# Nanobody mutants against peptide methionine sulfoxide reductase

The target is peptide methionine sulfoxide reductase from Rhodobacterales.

Target sequence: MTTAELQAFLAAFDALPLGAFTSLADGRKYAVIRQNLAAGKAQKLVARELGGGDYISLNLYRLASGARLKPCEMPAEKVVRFVLDLNVME

Starting nanobody, numbered sequentially along the chain: EVQLLESGGGEVQPGGSLRLSCAASGFTVSDYKMHWYRQAPGKQREWVSTISNSGTGYYAESVKGRFTISRDNAKNTLYLQMSSLRAEDTAVYYCARYSAGSPYGAVWGQGTLVTVKP

Computed backbone of the complex, before any changes:
Amino acid sequence: MTTAELQAFLAAFDALPLGAFTSLADGRKYAVIRQNLAAGKAQKLVARELGGGDYISLNLYRLASGARLKPCEMPAEKVVRFVLDLNVME
Amino acid sequence: EVQLLESGGGEVQPGGSLRLSCAASGFTVSDYKMHWYRQAPGKQREWVSTISNSGTGYYAESVKGRFTISRDNAKNTLYLQMSSLRAEDTAVYYCARYSAGSPYGAVWGQGTLVTVKP
Repeated sequence: MTTAELQAFLAAFDALPLGAFTSLADGRKYAVIRQNLAAGKAQKLVARELGGGDYISLNLYRLASGARLKPCEMPAEKVVRFVLDLNVME
Repeated sequence: EVQLLESGGGEVQPGGSLRLSCAASGFTVSDYKMHWYRQAPGKQREWVSTISNSGTGYYAESVKGRFTISRDNAKNTLYLQMSSLRAEDTAVYYCARYSAGSPYGAVWGQGTLVTVKP
């Protein structure tokens, strides 16, 4: 994952709703939850494909030195590309 | 087959304007986030701008107020309108689309060169 892709990821991630929402990614529907943890020092995003088996999970830590992305048992590329694809459904 | 093709690059004087195009095939641009990146010779690639599926644009601090991302759904084409160009904007510009939960990964164009003469 490049620095440029991390910059794009952070902008896209910050634009997502807090709480629960439905989204599309690559034409598939996901139930997504984004929540603040640790008094805002950490954020978590979890998504489950509706009617399928796909699953996304990541933590994002916000440090003075920058943001640190921590995927949960999956490649960083997977979670980054999910957020860079993701369309919020209202 | 998903493909992206950038065009519209060229030479321009400082303070000038240029519009880049990214023609897409194999998908509908308005259904995806679309991204612009740039890479100057010998430097790391840099994020420039993103447009959401709803049409909201986001920008790197270095280009805010000077660049505008947009799309034309009828032509299935992404644009980057660049104004007030500076020497530091000289780079190859790329558009990109990402694919989630899939082996597709990222699709990039070939790039188009923008040169701002000092």

Every structure here is computed, and every effect on binding is a prediction, not a measurement.

## 1. Y104E

In the prediction, Y104E seems not to matter for binding. Y104, in the binder's CDR3 loop, has no steady partner, and the glutamate only grazes target R81, apparently too little for their opposite charges to help. Binder A100 also loses its backbone hydrogen bond to target R28. The starting design remains the running best.

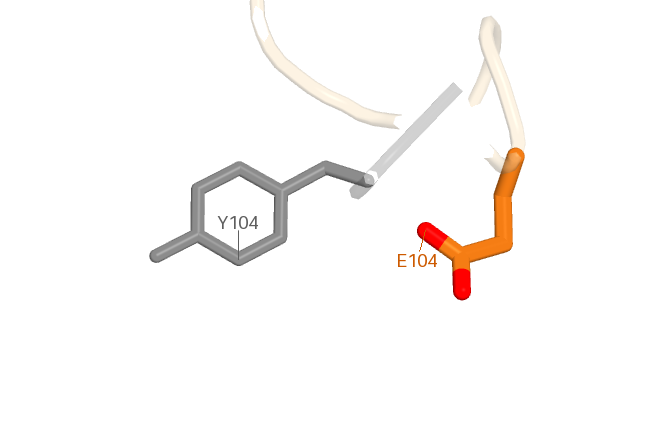
Y104E, with the old binder laid onto the new pose, the old side chain gray and the new one orange; target residues, otherwise blue, are too distant to draw. Each close-up shows one of several predicted models, with close polar atoms joined by dashes; only those that persist from model to model count as bonds in the text.

## 2. Y104S

The Y104S mutant is expected to bind about as well as the running best. Serine also just brushes target R81. Binder Y32 stops packing against target D85, and binder A100 loses its bond to target R28, which suggests that both contacts are dispensable. The mutation is not kept.

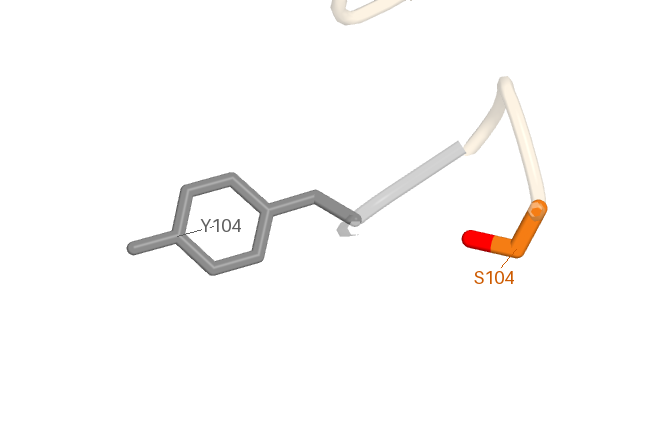
Y104S, with the old binder laid onto the new pose and no target residue near enough to draw.

## 3. N53H and R97Q

N53H with R97Q is predicted to bind far more weakly than the running best. Binder N53, in CDR2, rests against target N87, while R97, in CDR3, scarcely reaches target D26. The mutant has no reliably modeled binding position, so contacts cannot say which change is responsible. Both are dropped.

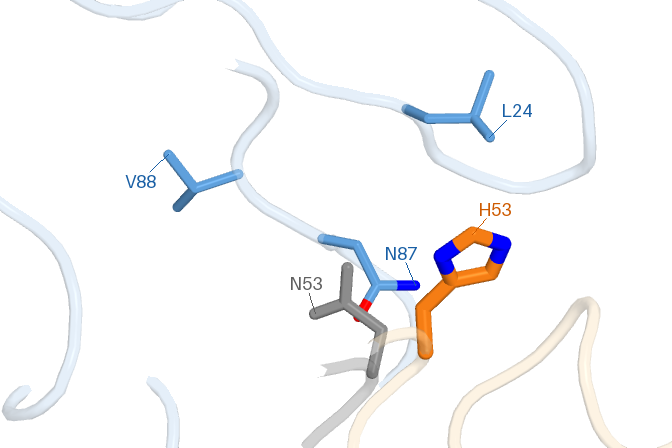
N53H with target L24, N87 and V88.

## 4. N53R and Y98V

The computed affinity of N53R with Y98V comes out far behind that of the running best. Binder Y98, in CDR3, hydrogen-bonds to target E5 and lies against E5, R81 and L84. Valine lacks both its hydroxyl and its reach, while arginine at 53 may crowd target N87. Either could explain why the mutant cannot be placed with confidence, and neither is kept.

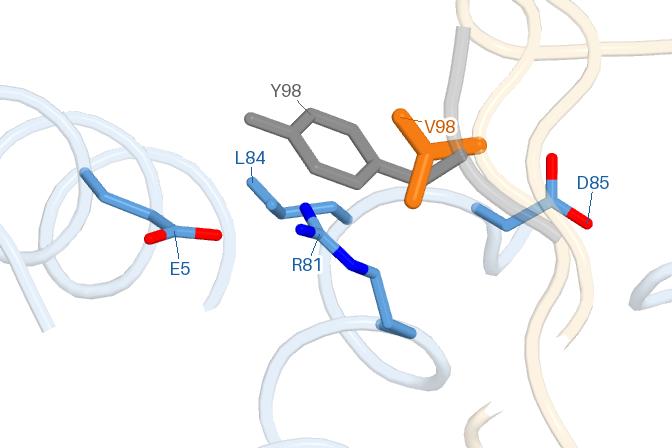
Y98V with target E5, R81, L84 and D85.

## 5. H35Y

Judged against the running best, the H35Y mutant's predicted hold on the target is firmer. In CDR1, histidine packs against target L84 and hydrogen-bonds to its backbone. Tyrosine does both and also reaches target A8, spanning two helical segments. That reach plausibly outweighs the packing lost between binder Y32 and target D85, and between binder K33 and target A12 and L84. This mutant becomes the running best.

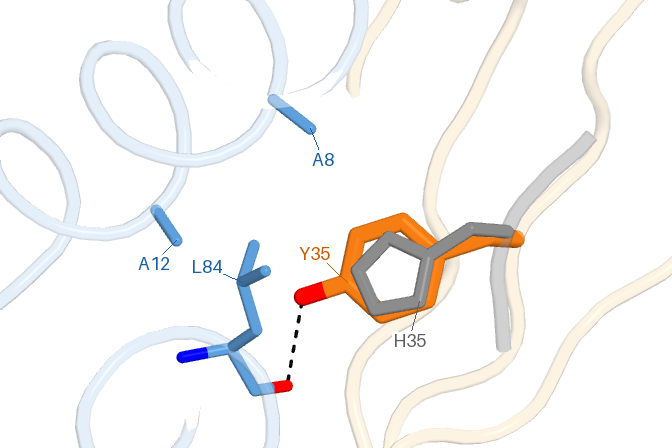
H35Y with target A8, A12 and L84.

## 6. K33V and Y98K

Built from the running best, the mutant with K33V and Y98K is predicted to be much the weaker binder. Binder K33, in CDR1, hydrogen-bonds to the backbone of target V83 and L86, and Y98 covers target R81 and L84. No dependable complex emerges after the change. Valine's side chain cannot donate hydrogen bonds, and lysine at 98 may repel target R81. The pair is set aside.

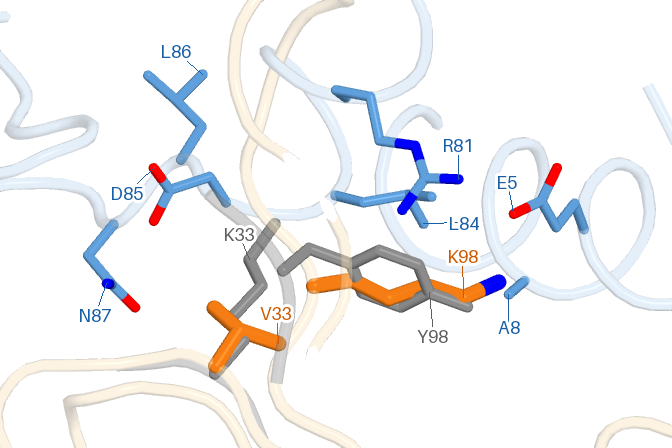
Y98K and K33V laid onto the earlier pose, with target E5, A8, R81 and L84 through N87.

## 7. S54E

S54E seems to make little difference to modeled binding. This CDR2 serine has only a glancing contact with target E90, and glutamate has an equally faint one with target V88. The position probably lies at the rim, where water can accommodate a new charge. Serine stays.

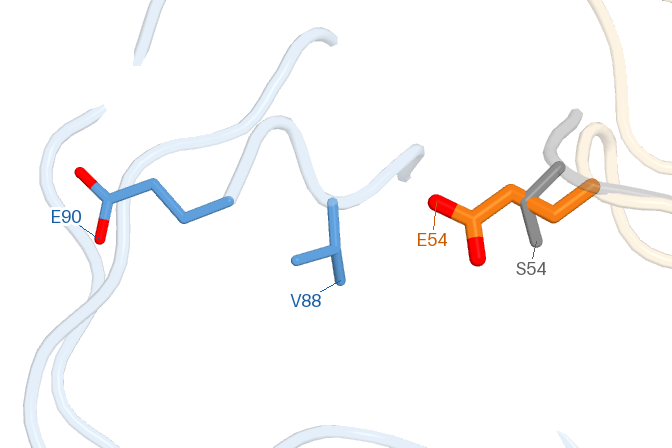
S54E with target V88 and E90.

## 8. K33D

The K33D mutant is expected to bind far less avidly than the running best. Lysine's bonds to the backbone of target V83 and L86 fit its chemistry, since an ammonium group donates readily to carbonyl oxygens. Aspartate is shorter, negative and unable to donate, and its binding geometry is unresolved. This single mutation points to K33 as an anchor, and lysine stays.

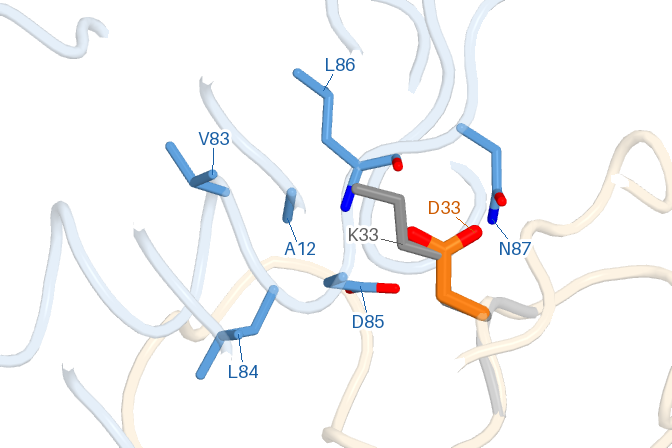
K33D laid onto the earlier pose, with target A12 and V83 through N87.

## 9. A100W

Compared with the running best, A100W gives far weaker predicted binding. In CDR3, alanine fits against target F82 and D85, with a backbone hydrogen bond to D85. Tryptophan keeps these contacts, adds packing with target A25, I56 and K78, and hydrogen-bonds to target Y30. The contacts do not explain the loss, though fitting so large a ring may strain the loop. Alanine is retained.

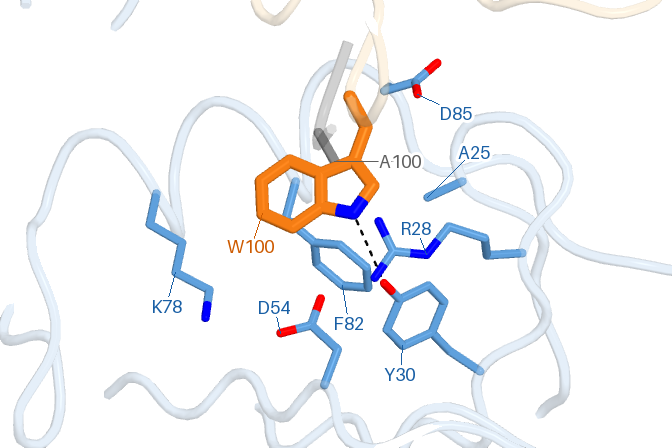
A100W with target A25, R28, Y30, D54, K78, F82 and D85.

## 10. K33N and G101D

Set against the running best, the computed affinity of K33N with G101D falls far behind. Asparagine may be too short to replace lysine's bonds to the backbone of target V83 and L86. Binder G101, in CDR3, just touches target D26, so aspartate could bring like charges together. With no trustworthy placement of the mutant, both explanations are conjecture. Neither mutation is kept.

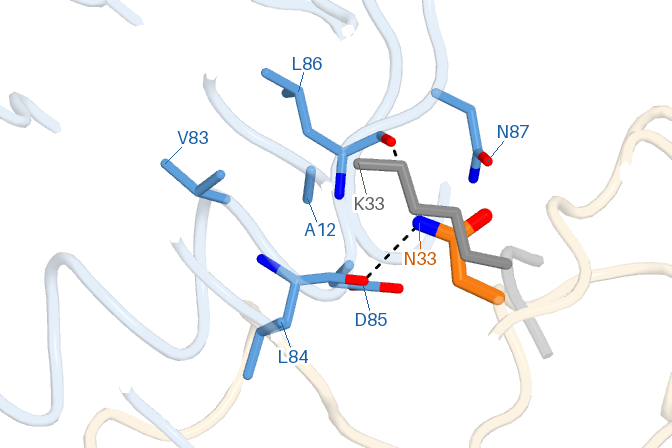
K33N with target A12 and V83 through N87.

## 11. D31G and Y35R

With D31G and Y35R, the modeled hold on the target is much looser than that of the running best. Binder D31, in CDR1, bonds to target N87 through its backbone, which glycine retains but may make more flexible. Arginine at 35 replaces a ring lying against nonpolar target A8 and L84 with a charge that is costly to bury. The new contacts are uncertain, and the pair is dropped.

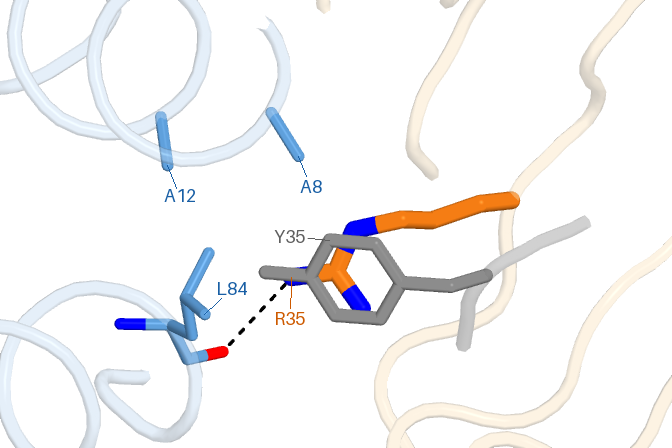
Y35R with target A8, A12 and L84.

## 12. G101H and Y104S

Adding G101H and Y104S to the running best gives a stronger predicted binder. Where glycine hardly meets target D26, histidine packs against D26 and R28, makes a backbone hydrogen bond to D26 and hydrogen-bonds to target Y30. A polar ring seems well suited to this patch.

Binder Y104, which in the running best leans on target K78 and R81, gives way to a serine that only skims R81, and binder Y98 also loses its packing there. The new contacts suggest that histidine supplies the gain, but it is not tested alone. Both mutations are carried forward.

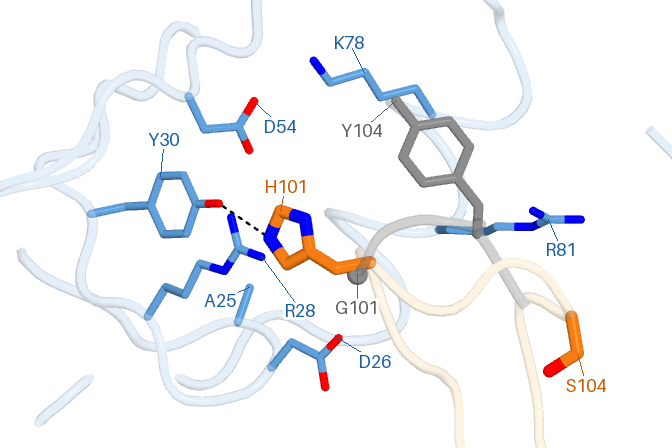
G101H and Y104S with target A25, D26, R28, Y30, D54, K78 and R81.

## 13. Y98N and S99G

Together, Y98N and S99G seem to hurt predicted binding badly. Binder Y98 now rests on target L84 and D85, and S99 hydrogen-bonds to target D26. Removing the ring and the serine hydroxyl may cost both interactions and loosen CDR3, although the mutant's orientation is too uncertain to confirm this. The running best is unchanged.

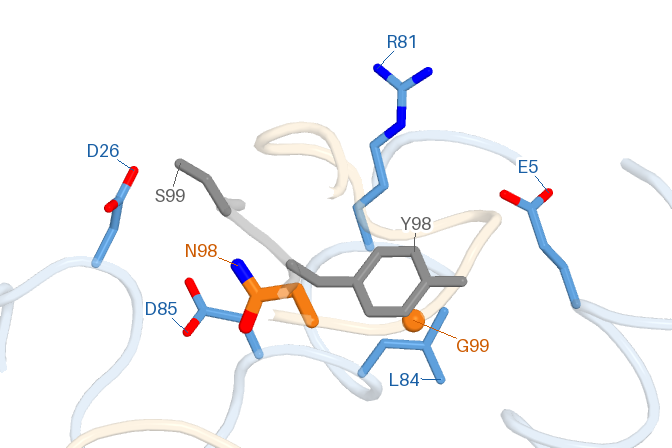
Y98N and S99G laid onto the earlier pose, with target E5, D26, R81, L84 and D85.

## 14. Y58A

By prediction, the Y58A mutant should bind much as the running best does. Tyrosine in CDR2 packs against target A15, whereas alanine finds no lasting partner. That contact apparently contributes little, despite the size of the side chain making it. Tyrosine stays.

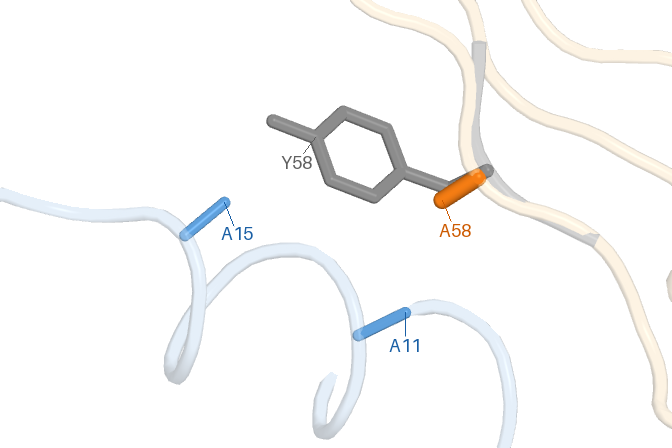
Y58A with target A11 and A15.

## 15. S52W

Against the running best, S52W is computed to bind more strongly. Serine at this CDR2 position makes no consistent contact, but tryptophan reaches target A12, A15 and L16. Its broad ring probably shields these nonpolar side chains from water, extending the interface along the helix. The mutant becomes the running best.

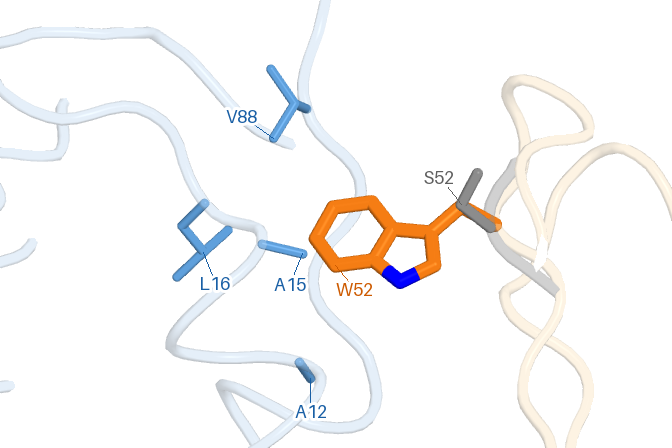
S52W with target A12, A15, L16 and V88.

## 16. K33I and G105Y

The predicted affinity of K33I with G105Y trails far behind that of the running best. Binder K33 packs against target L86 and bonds to the backbone of V83 and L86; isoleucine could offer only packing. Binder G105 grazes target R81, and tyrosine there might distort CDR3. The model settles on no clear complex, and both mutations are dropped.

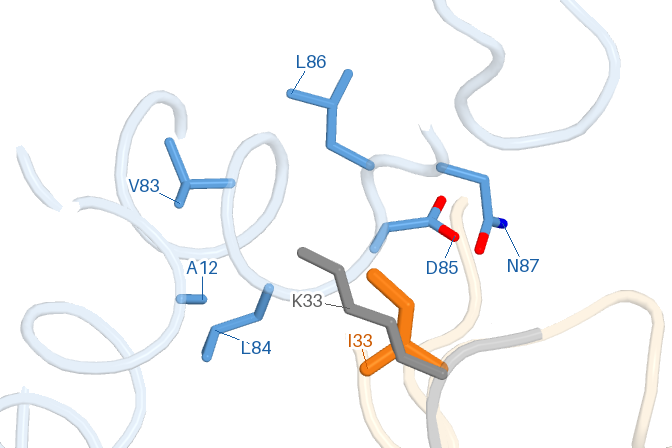
K33I laid onto the earlier pose, with target A12 and V83 through N87.

## 17. Y35F and W52V

Judged against the running best, the mutant with Y35F and W52V has a far looser predicted hold. The binder sits differently on the target. F35 touches target A12, losing tyrosine's packing with A8 and L84 and its bond to the L84 backbone. V52 gives up target A12, A15 and L16 and merely brushes L84. The missing hydroxyl, the smaller nonpolar surface or both could cause the shift. Neither mutation is kept.

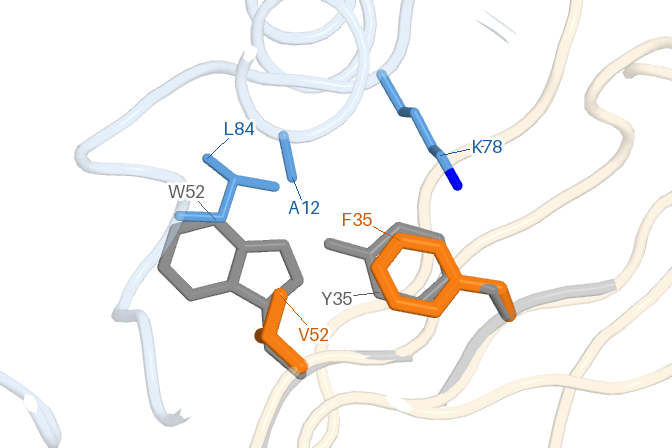
Y35F and W52V, with the old binder laid onto the new pose, beside target A12, K78 and L84.

## 18. K33F and Y98N

Made from the running best, the mutant with K33F and Y98N is by far the weaker binder in the model. Phenylalanine cannot reproduce lysine's bonds to the backbone of target V83 and L86, and asparagine offers less surface than tyrosine to target L84 and D85. No convincing arrangement emerges to separate these possible causes. The running best stands.

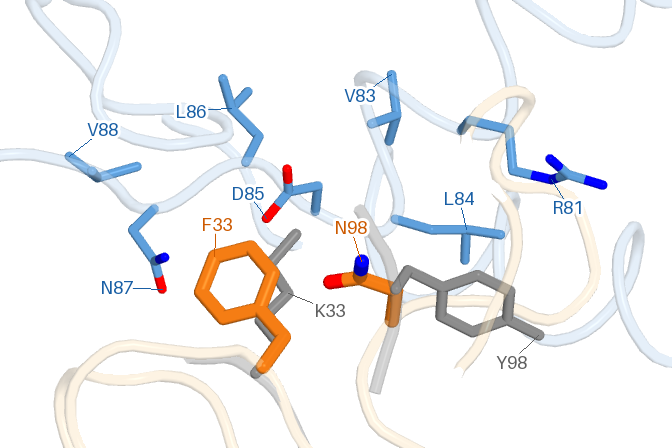
K33F and Y98N laid onto the earlier pose, with target R81 and V83 through V88.

## The overall best and what the predictions favor

The overall best carries H35Y, S52W, G101H and Y104S. It is predicted to bind far better than the starting design, and its interface is modeled with confidence.

Its sequence: EVQLLESGGGEVQPGGSLRLSCAASGFTVSDYKMYWYRQAPGKQREWVSTIWNSGTGYYAESVKGRFTISRDNAKNTLYLQMSSLRAEDTAVYYCARYSAHSPSGAVWGQGTLVTVKP

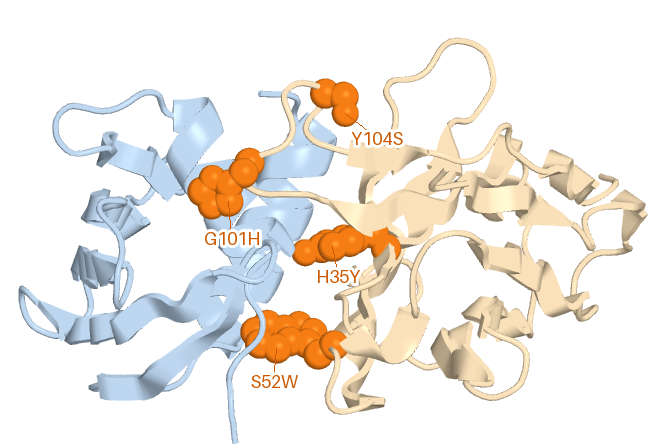
The whole final complex, with the target pale blue, the binder pale orange and the side chains that differ from the start as orange spheres.

The predictions favor a binder that hydrogen-bonds to the target backbone at V83, L84 and L86. Lysine at binder position 33 supplies a long, positive donor, and tyrosine at 35 combines a donor with a ring that reaches target A8. Large aromatics suit the neighboring nonpolar surface: binder W52 covers target A12, A15 and L16, while framework W47 lies against target Q7, A8 and A11.

In CDR3, the favored arrangement has tyrosine at 98 against target L84 and D85, serine at 99 bonded to target D26, a small alanine at 100, and histidine at 101 facing target D26, R28 and Y30. Support for positions 98, 99 and 101 comes only from paired mutations. Binder positions 54, 58 and 104 tolerate the replacements tried.

The predictions argue against an acid at binder position 33 and a bulky ring at 100, even one that adds contacts. Paired mutations also caution against other replacements of K33, and against giving up Y35, W52 or Y98.